Mutating a nanobody against EsiB

The target was secretory immunoglobulin A-binding protein EsiB from an unclassified Arsenophonus.

Target sequence: MSAAYKQETDAQNNLAVLYATGKGIKKNIFRAIMWFATAAKLNNTVAKENLTRLQTSLVVKPTDLKLSKKYD

Starting nanobody, numbered sequentially rather than by an antibody scheme: QVQLVESGGGVVQPGRSLRLSCAASGSISLLDTMGWYRQAPGKQRELVASIRIRSGSTNYADSVKGRFTISRDNSKNTMYLQMNSLKPEDTAVYYCYAKDIFRGLPPLDLTNDYWGQGTQVTVSS

Computed backbone of the complex, before any changes:
Amino acid sequence: MSAAYKQETDAQNNLAVLYATGKGIKKNIFRAIMWFATAAKLNNTVAKENLTRLQTSLVVKPTDLKLSKKYD
Amino acid sequence: QVQLVESGGGVVQPGRSLRLSCAASGSISLLDTMGWYRQAPGKQRELVASIRIRSGSTNYADSVKGRFTISRDNSKNTMYLQMNSLKPEDTAVYYCYAKDIFRGLPPLDLTNDYWGQGTQVTVSS
């Protein structure tokens, strides 16, 4: 296990949080989900927890996901 | 982004009461916890009371248990701190605080909280 691997997935988690909250960048829920999922697939347990919390709190619908796919 | 606006601070005599309010606006559906911190001159900022938004579970500093009550009005997105039996030791700047549902990792965890501007409470002896 390498500190560099953890450092990269920690950064992916934090980017997702910024997209989810809109702190310092334009809010984008789709990108937040993508980056949480990317970090979670790489075994970042914090990102797994955050993804679950986001999905539970937002009651995400299929039409909301389509609208959130824009690259803005 | 979440904005927090405090009100209700002032100067009161020992034994009296004050009620602080904190109005929250913005992306408030993502909040997990709201609460109050205070900082007296020359002291570290300390937690006074907090409330978990979904469960309503509360937490209090030992120094205020039985005297202070935190509550929240969901319909107005406003949190209150009822401060009874005030003592000179309660003199401080009181800050409204909120935390979102997410866990940031260092260094982000230092910027994952929201803070109000503070309101002065002075209990004159």
């Amino acid at each position: 296990m390498s500190a560099a691997y953890k450092q990269e997935t920690d950064a992916q988690n934090n980017l997702a949080v910024l997209y989810a909250t809109g702190k310092g960048i334009k809010k984008n829920i789709f990108r937040a989900i993508m980056w949480f999922a990317t970090a979670a697939k790489l075994n970042n347990t914090v990102a797994k927890e955050n993804l679950t919390r986001l999905q539970t709190s937002l009651v995400v619908k299929p039409t909301d996901l389509k609208l959130s796919k824009k690259y803005d | 982004q979440v904005q927090l606006v405090e009100s209700g601070g002032g100067v009161v005599q020992p034994g009296r009461s004050l009620r602080l309010s904190c109005a929250a606006s913005g992306s408030i559906s993502l909040l997990d916890t709201m609460g109050w911190y205070r900082q007296a001159p020359g002291k570290q900022r300390e937690l006074v009371a907090s409330i978990r938004i979904r469960s309503g579970s509360t937490n209090y500093a030992d120094s205020v248990k039985g005297r202070f009550t935190i509550s929240r009005d969901n319909s107005k997105n406003t949190m209150y701190l009822q401060m009874n039996s005030l003592k000179p030791e309660d003199t401080a700047v009181y800050y409204c605080y909120a935390k979102d549902i997410f866990r940031g990792l260092p260094p982000l965890d230092l910027t994952n909280d929201y803070w109000g501007q503070g309101t002065q409470v002075t209990v004159s002896s």

Every structure and binding outcome here was computed, and nothing was measured.

1. The first round tried R103G in the nanobody's CDR3. Arg103 lay against the target's Val46 and Arg53, formed a salt bridge with Glu49, and made backbone hydrogen bonds with Asn13 and Asn50. Predicted affinity fell sharply, so the starting design remained the baseline. The variant could not be placed reliably on the target. Glycine removes the side chain and loosens the backbone, and either effect could have been responsible.

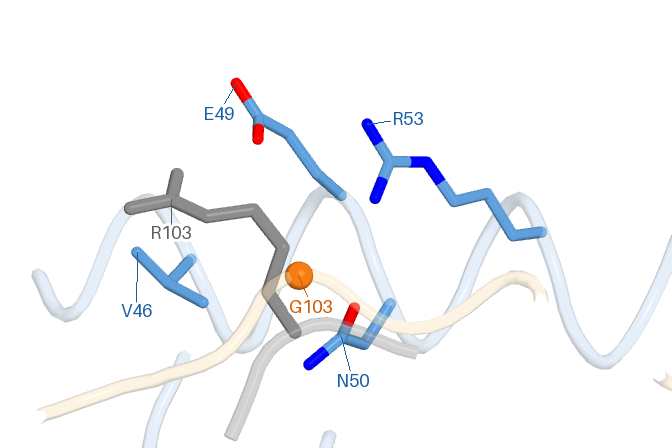
R103G beside target Val46, Glu49, Asn50 and Arg53, with the old side chain in gray, the new residue in orange and the target's residues in blue. In every panel, a dashed line is a polar contact in that particular model; the text counts only contacts that most of the models share.

2. Next came L108G, T111L and Y114W, all in CDR3. Leu108 touched target Asn14 and Val17, Thr111 had a backbone hydrogen bond with target Lys23, and Tyr114 rested against that lysine. The variant was predicted to bind more tightly and became the baseline. Leu111 kept the hydrogen bond and added contact with Asn14 and Leu18 on a target helix, while Trp114 reached target Thr21 as well as Lys23. Gly108 only grazed Asn14. Elsewhere, binder Leu30 met Thr21, and Arg103 lost its contacts with target Glu49 and Arg53. The larger nonpolar side chains probably outweighed the losses, though this round alone could not apportion the credit.

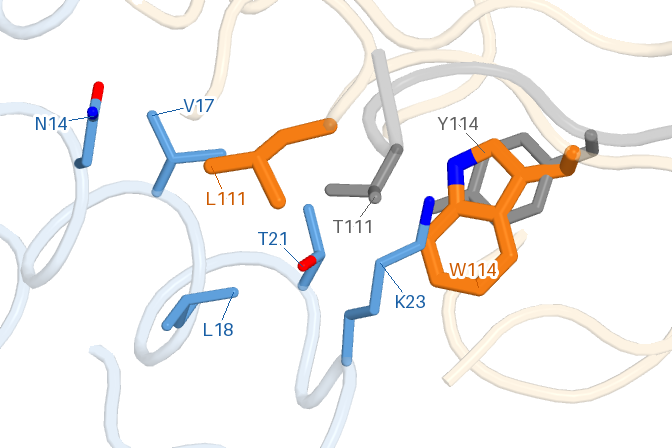
T111L and Y114W with target Asn14, Val17, Leu18, Thr21 and Lys23.

3. L105G removed a CDR3 side chain that sat against target Asp10, Asn13 and Val46, at a position with a backbone hydrogen bond to Asn14. Predicted affinity decreased, and the baseline stood. Gly105 retained only the hydrogen bond. Binder Arg103 also left Val46 and lay near the like-charged target Arg53. The backbone bond apparently needed the support of a side chain covering this patch.

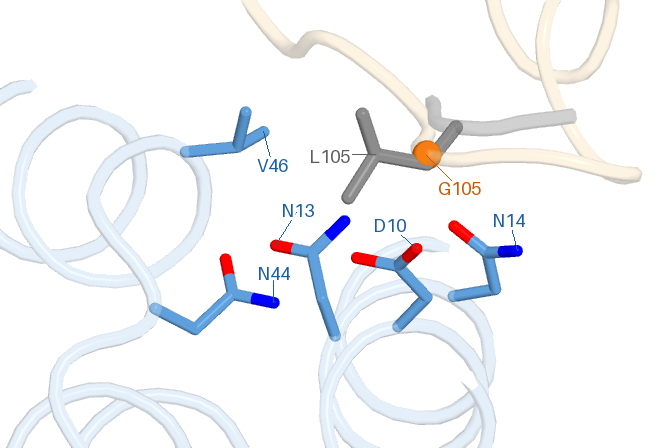
L105G with target Asp10, Asn13, Asn14, Asn44 and Val46.

4. L105P replaced the same leucine, with its contacts to target Asp10, Asn13, Asn14 and Val46. This variant was predicted to bind more weakly and was dropped. Pro105 touched only Asp10, and the bond to Asn14 was gone, consistent with proline's restricted backbone and missing amide hydrogen. Binder Arg103 again left Val46 for the vicinity of target Arg53, and Leu111 lost its bond to target Lys23. A new hydrogen bond from binder Ser27 to target Lys27 evidently did not compensate.

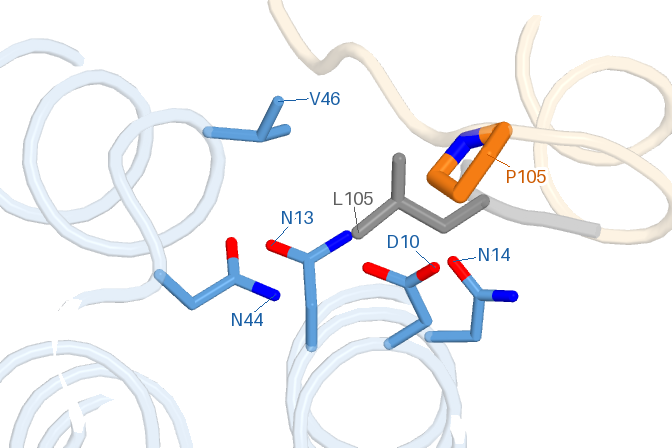
L105P with target Asp10, Asn13, Asn14, Asn44 and Val46.

5. This round combined I101M, R103Y and L110A in CDR3. Ile101 leaned on target Arg53, Arg103 touched Val46 and made backbone bonds with Asn13 and Asn50, and Leu110 just brushed target Lys23. Predicted affinity went down, so none was kept. Met101 reached target Ser57 as well as Arg53. Tyr103 preserved the backbone bonds but traded Val46 for Arg53, Ala110 stayed peripheral, and binder Leu30 lost target Thr21. The lost packing may have mattered, but no single mutation could be blamed.

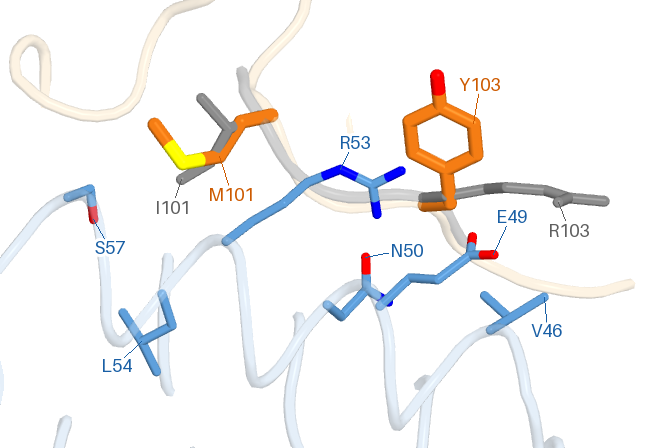
R103Y and I101M with target Val46, Glu49, Asn50, Arg53, Leu54 and Ser57.

6. F102L, R103D and P107M were tested together in CDR3. Phe102 nestled among the target's helical residues Val17, Ala20, Thr21, Phe36, Asn50 and Leu54. Arg103 engaged target Asn13, Val46 and Asn50, while Pro107 had no consistent partner. Modelled binding was far weaker, leaving the baseline unchanged. With no trustworthy pose, there were no new contacts to examine. Losing the aromatic ring and putting a negative charge near target Glu49 were both plausible causes.

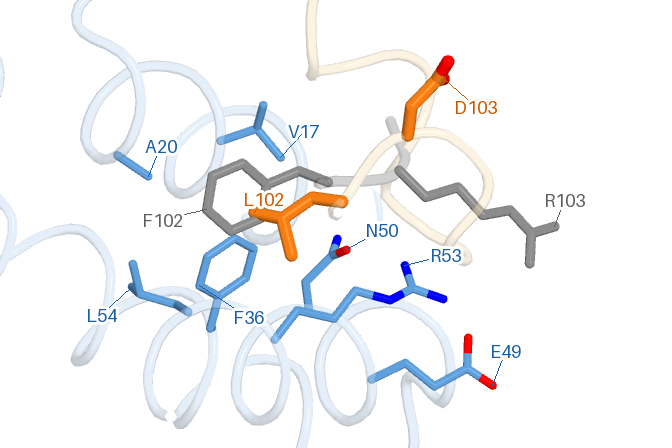
F102L and R103D, overlaid on the earlier design's pose, with target Val17, Ala20, Phe36, Glu49, Asn50, Arg53 and Leu54.

7. I101Q changed only the isoleucine lying against target Arg53. The result was a large decrease in predicted affinity, and Ile101 stayed. No dependable binding arrangement emerged. Although arginine has a charged tip, its stem is hydrocarbon, and a branched nonpolar side chain may have suited that surface, or steadied the loop, better than a flexible polar amide.

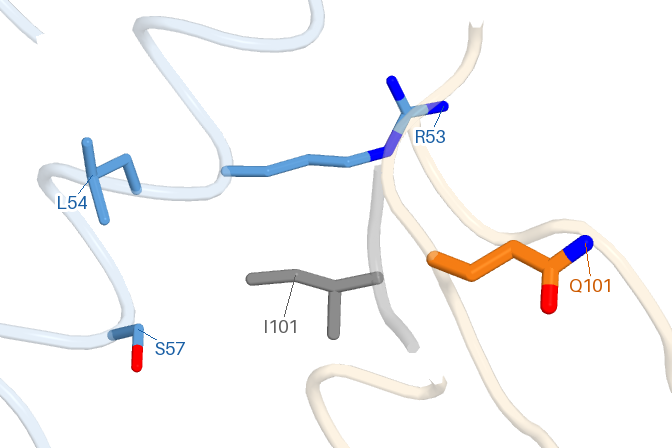
I101Q with target Arg53, Leu54 and Ser57.

8. L110R put a charge where the leucine had only skimmed target Lys23. Predicted affinity increased, and Arg110 joined the baseline. The arginine made equally little contact with Lys23, though Ser27 in the binder's CDR1 gained a hydrogen bond to target Lys27. The local contacts did not explain the gain. A polar residue may simply have been more comfortable at the edge of the interface.

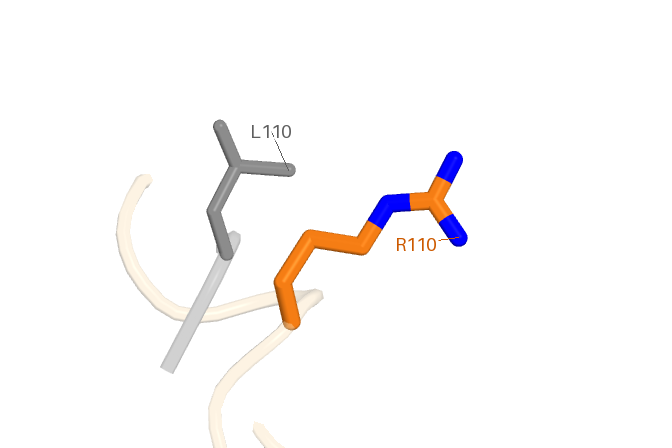
L110R, with no target residue near enough to be drawn.

9. L105G was tried again, now alongside Arg110. Leu105 still covered target Asp10, Asn13 and Val46 and had its backbone bond with Asn14. The variant was predicted to bind more weakly, so leucine was retained. Glycine kept just the backbone bond, binder Arg103 approached target Arg53, and the bond from binder Ser27 to target Lys27 disappeared. The same result in two backgrounds supported a role for the side chain.

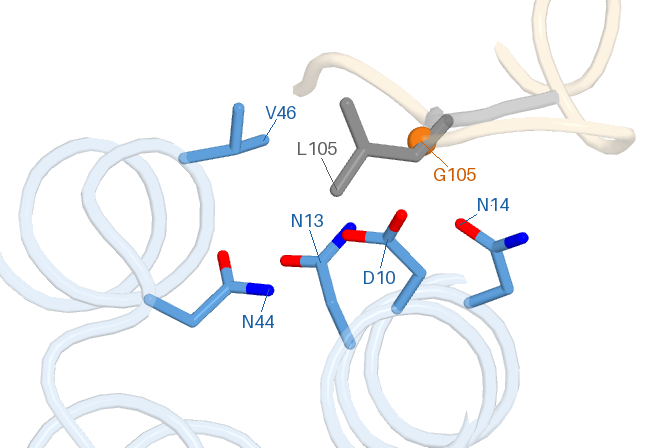
L105G beside target Asp10, Asn13, Asn14, Asn44 and Val46.

10. I28F and L30R in CDR1 were combined with I101H in CDR3. Ile28 had no lasting contact, Leu30 touched target Thr21, and Ile101 met target Arg53 through both packing and a backbone hydrogen bond. Predicted affinity dropped steeply, and the set was discarded. The modelled complex was too uncertain to interpret. Replacing nonpolar contact residues with polar ones echoed round 7, but the individual effects were not separable.

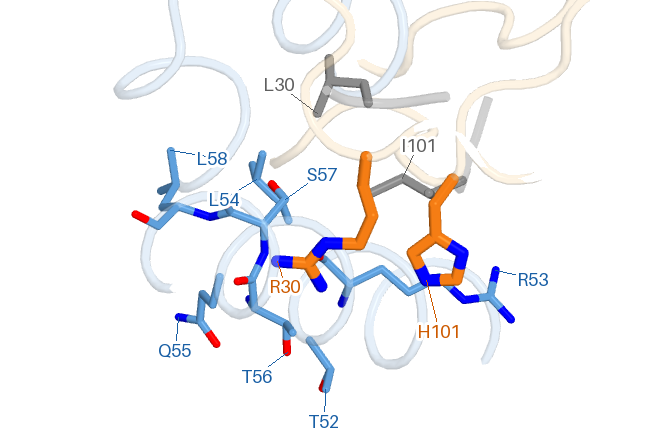
I101H and L30R, overlaid on the earlier design's pose, with the target stretch from Thr52 to Leu58.

11. L111T reversed one mutation from round 2. Leu111 lay on target Asn14 and Leu18 and had a backbone bond with Lys23. The revertant was predicted to bind much more weakly, and the baseline held. Thr111 kept Leu18 and the backbone bond but no longer reached Asn14, while binder Arg103 regained its salt bridge to target Glu49. This isolated leucine's value in the current background, probably because its longer side chain covered more of the helix.

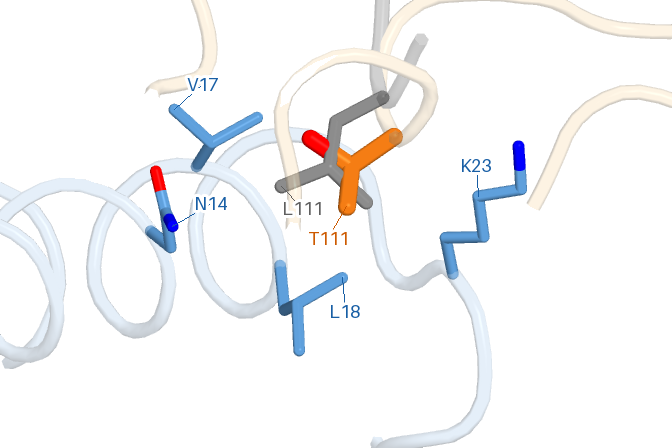
L111T with target Asn14, Val17, Leu18 and Lys23.

12. S29G in CDR1 came with F102I and L105V. Ser29 had no regular partner, Phe102 filled the site lined by target Val17, Ala20, Thr21, Phe36, Asn50 and Leu54, and Leu105 covered target Asp10, Asn13 and Val46. A large loss of predicted affinity ruled the combination out. Ile102 fell short of Ala20 and Thr21, and Val105 of Asn13. Gly29 grazed target Val59, and binder Leu30 picked up Ala20 and Val59. Binder Ser27 and Ile101 lost their hydrogen bonds, and Arg103 shifted from Val46 toward target Arg53. The smaller side chains probably filled their sites less well, though none was tested alone.

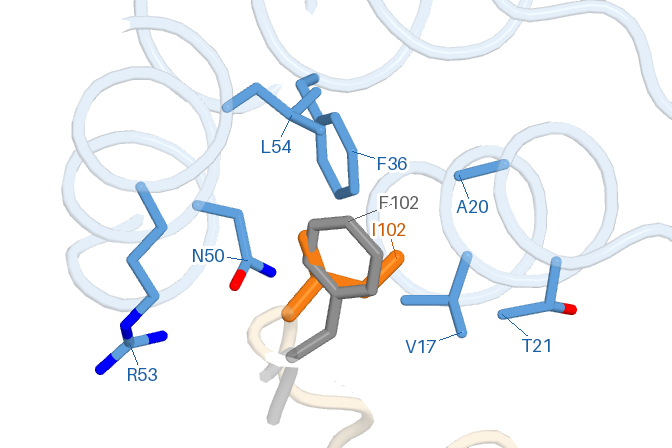
F102I with target Val17, Ala20, Thr21, Phe36, Asn50, Arg53 and Leu54.

13. D113E lengthened an acidic CDR3 residue that had a backbone hydrogen bond with target Lys23. Tighter binding was predicted, and Glu113 was carried forward. It made the same bond, so the contacts offered no explanation. The longer side chain might have placed its negative charge more favorably relative to the lysine, but no salt bridge appeared there.

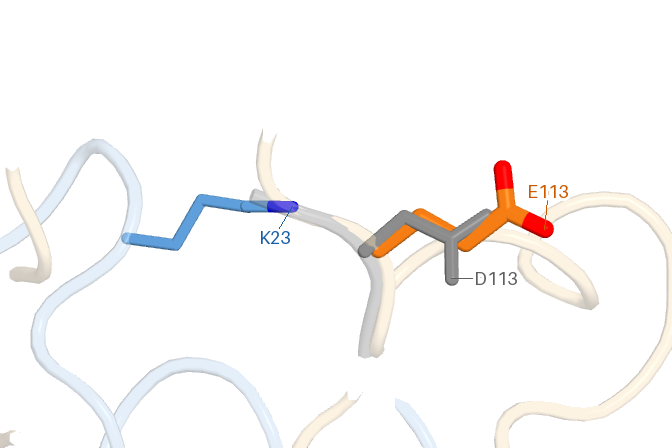
D113E with target Lys23.

14. F102Y added a hydroxyl to the ring seated among target Val17, Ala20, Thr21, Phe36, Asn50 and Leu54. Predicted affinity decreased greatly, and phenylalanine was kept. The variant had no convincing placement on the target. This largely nonpolar site likely lacked either room for the hydroxyl or a suitably placed hydrogen-bond partner.

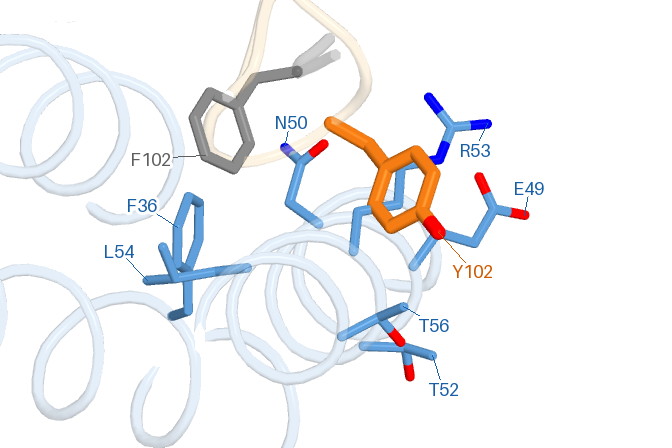
F102Y, overlaid on the earlier design's pose, with target Phe36, Glu49, Asn50, Thr52, Arg53, Leu54 and Thr56.

15. L105N put a polar residue of similar size in place of the leucine on target Asp10, Asn13 and Val46. Predicted affinity was about the same, and the baseline kept Leu105. Asn105 still touched Asp10 and Val46, preserved the backbone bond with target Asn14, and hydrogen-bonded to Asn13 and Asn44. Those bonds may have offset the lost nonpolar contact. Binder Arg103 left Val46 and neared target Arg53 here too, so that shift alone was unlikely to explain the glycine and proline results.

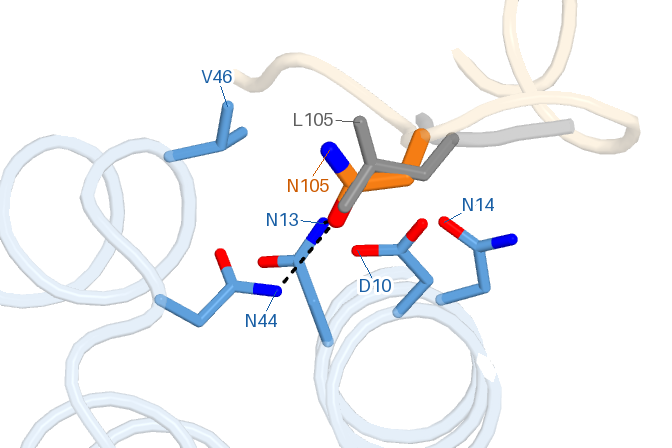
L105N with target Asp10, Asn13, Asn14, Asn44 and Val46.

16. I101V, G104A and L111M were introduced together in CDR3. Ile101 engaged target Arg53, Gly104 lightly touched target Asn13 and Asn14, and Leu111 met target Asn14, Leu18 and Lys23. The variant was predicted to bind far more weakly and was not adopted. Each new residue kept its predecessor's partners, leaving the loss unexplained by contacts. Subtle changes in fit, or a loop conformation that needed glycine, were possible reasons.

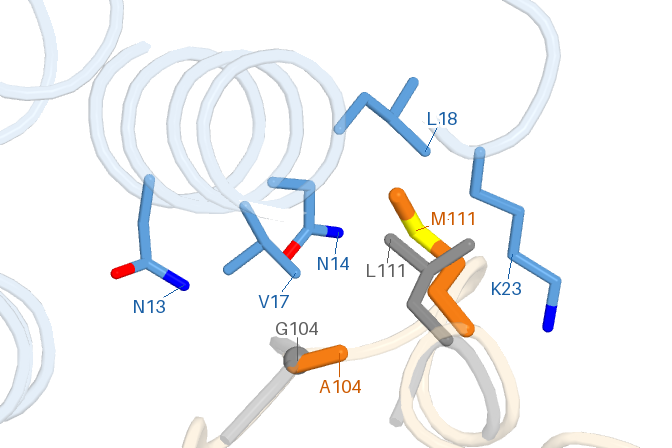
L111M and G104A with target Asn13, Asn14, Val17, Leu18 and Lys23.

The best design was the baseline from round 13, carrying L108G, L110R, T111L, D113E and Y114W. It was predicted to bind far more tightly than the starting nanobody, and its interface was modelled with confidence.

Final sequence: QVQLVESGGGVVQPGRSLRLSCAASGSISLLDTMGWYRQAPGKQRELVASIRIRSGSTNYADSVKGRFTISRDNSKNTMYLQMNSLKPEDTAVYYCYAKDIFRGLPPGDRLNEWWGQGTQVTVSS

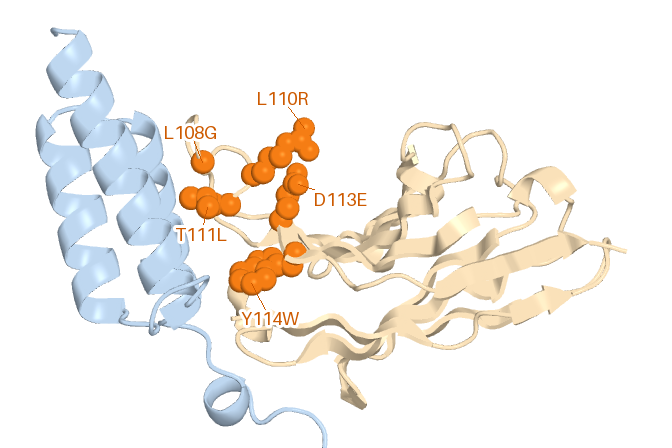
The whole final complex, with the target in pale blue, the binder in pale orange and the side chains that differ from the start as orange spheres.

The predictions favored an interface carried mainly by CDR3. They preferred phenylalanine at binder position 102, in the site around target Val17, Phe36 and Leu54, nonpolar isoleucine at 101 against target Arg53, and leucine at 111 across target Asn14 and Leu18. Arginine was favored at 103, where it finished in contact with target Val46 and Glu49, although the salt bridge came and went. Position 105 suited a side chain reaching target Asp10, Asn13 and Val46, with leucine and asparagine doing about equally well. Near target Lys23, Arg110 and Glu113 each raised predicted affinity for unclear reasons, while Trp114 and Gly108 were supported only as part of a group.

The predictions argued against tyrosine at 102, glutamine at 101, glycine at 103, glycine or proline at 105, and threonine at 111. They also cautioned against stacking conservative mutations in this loop, since keeping the same contact partners did not ensure the same predicted affinity.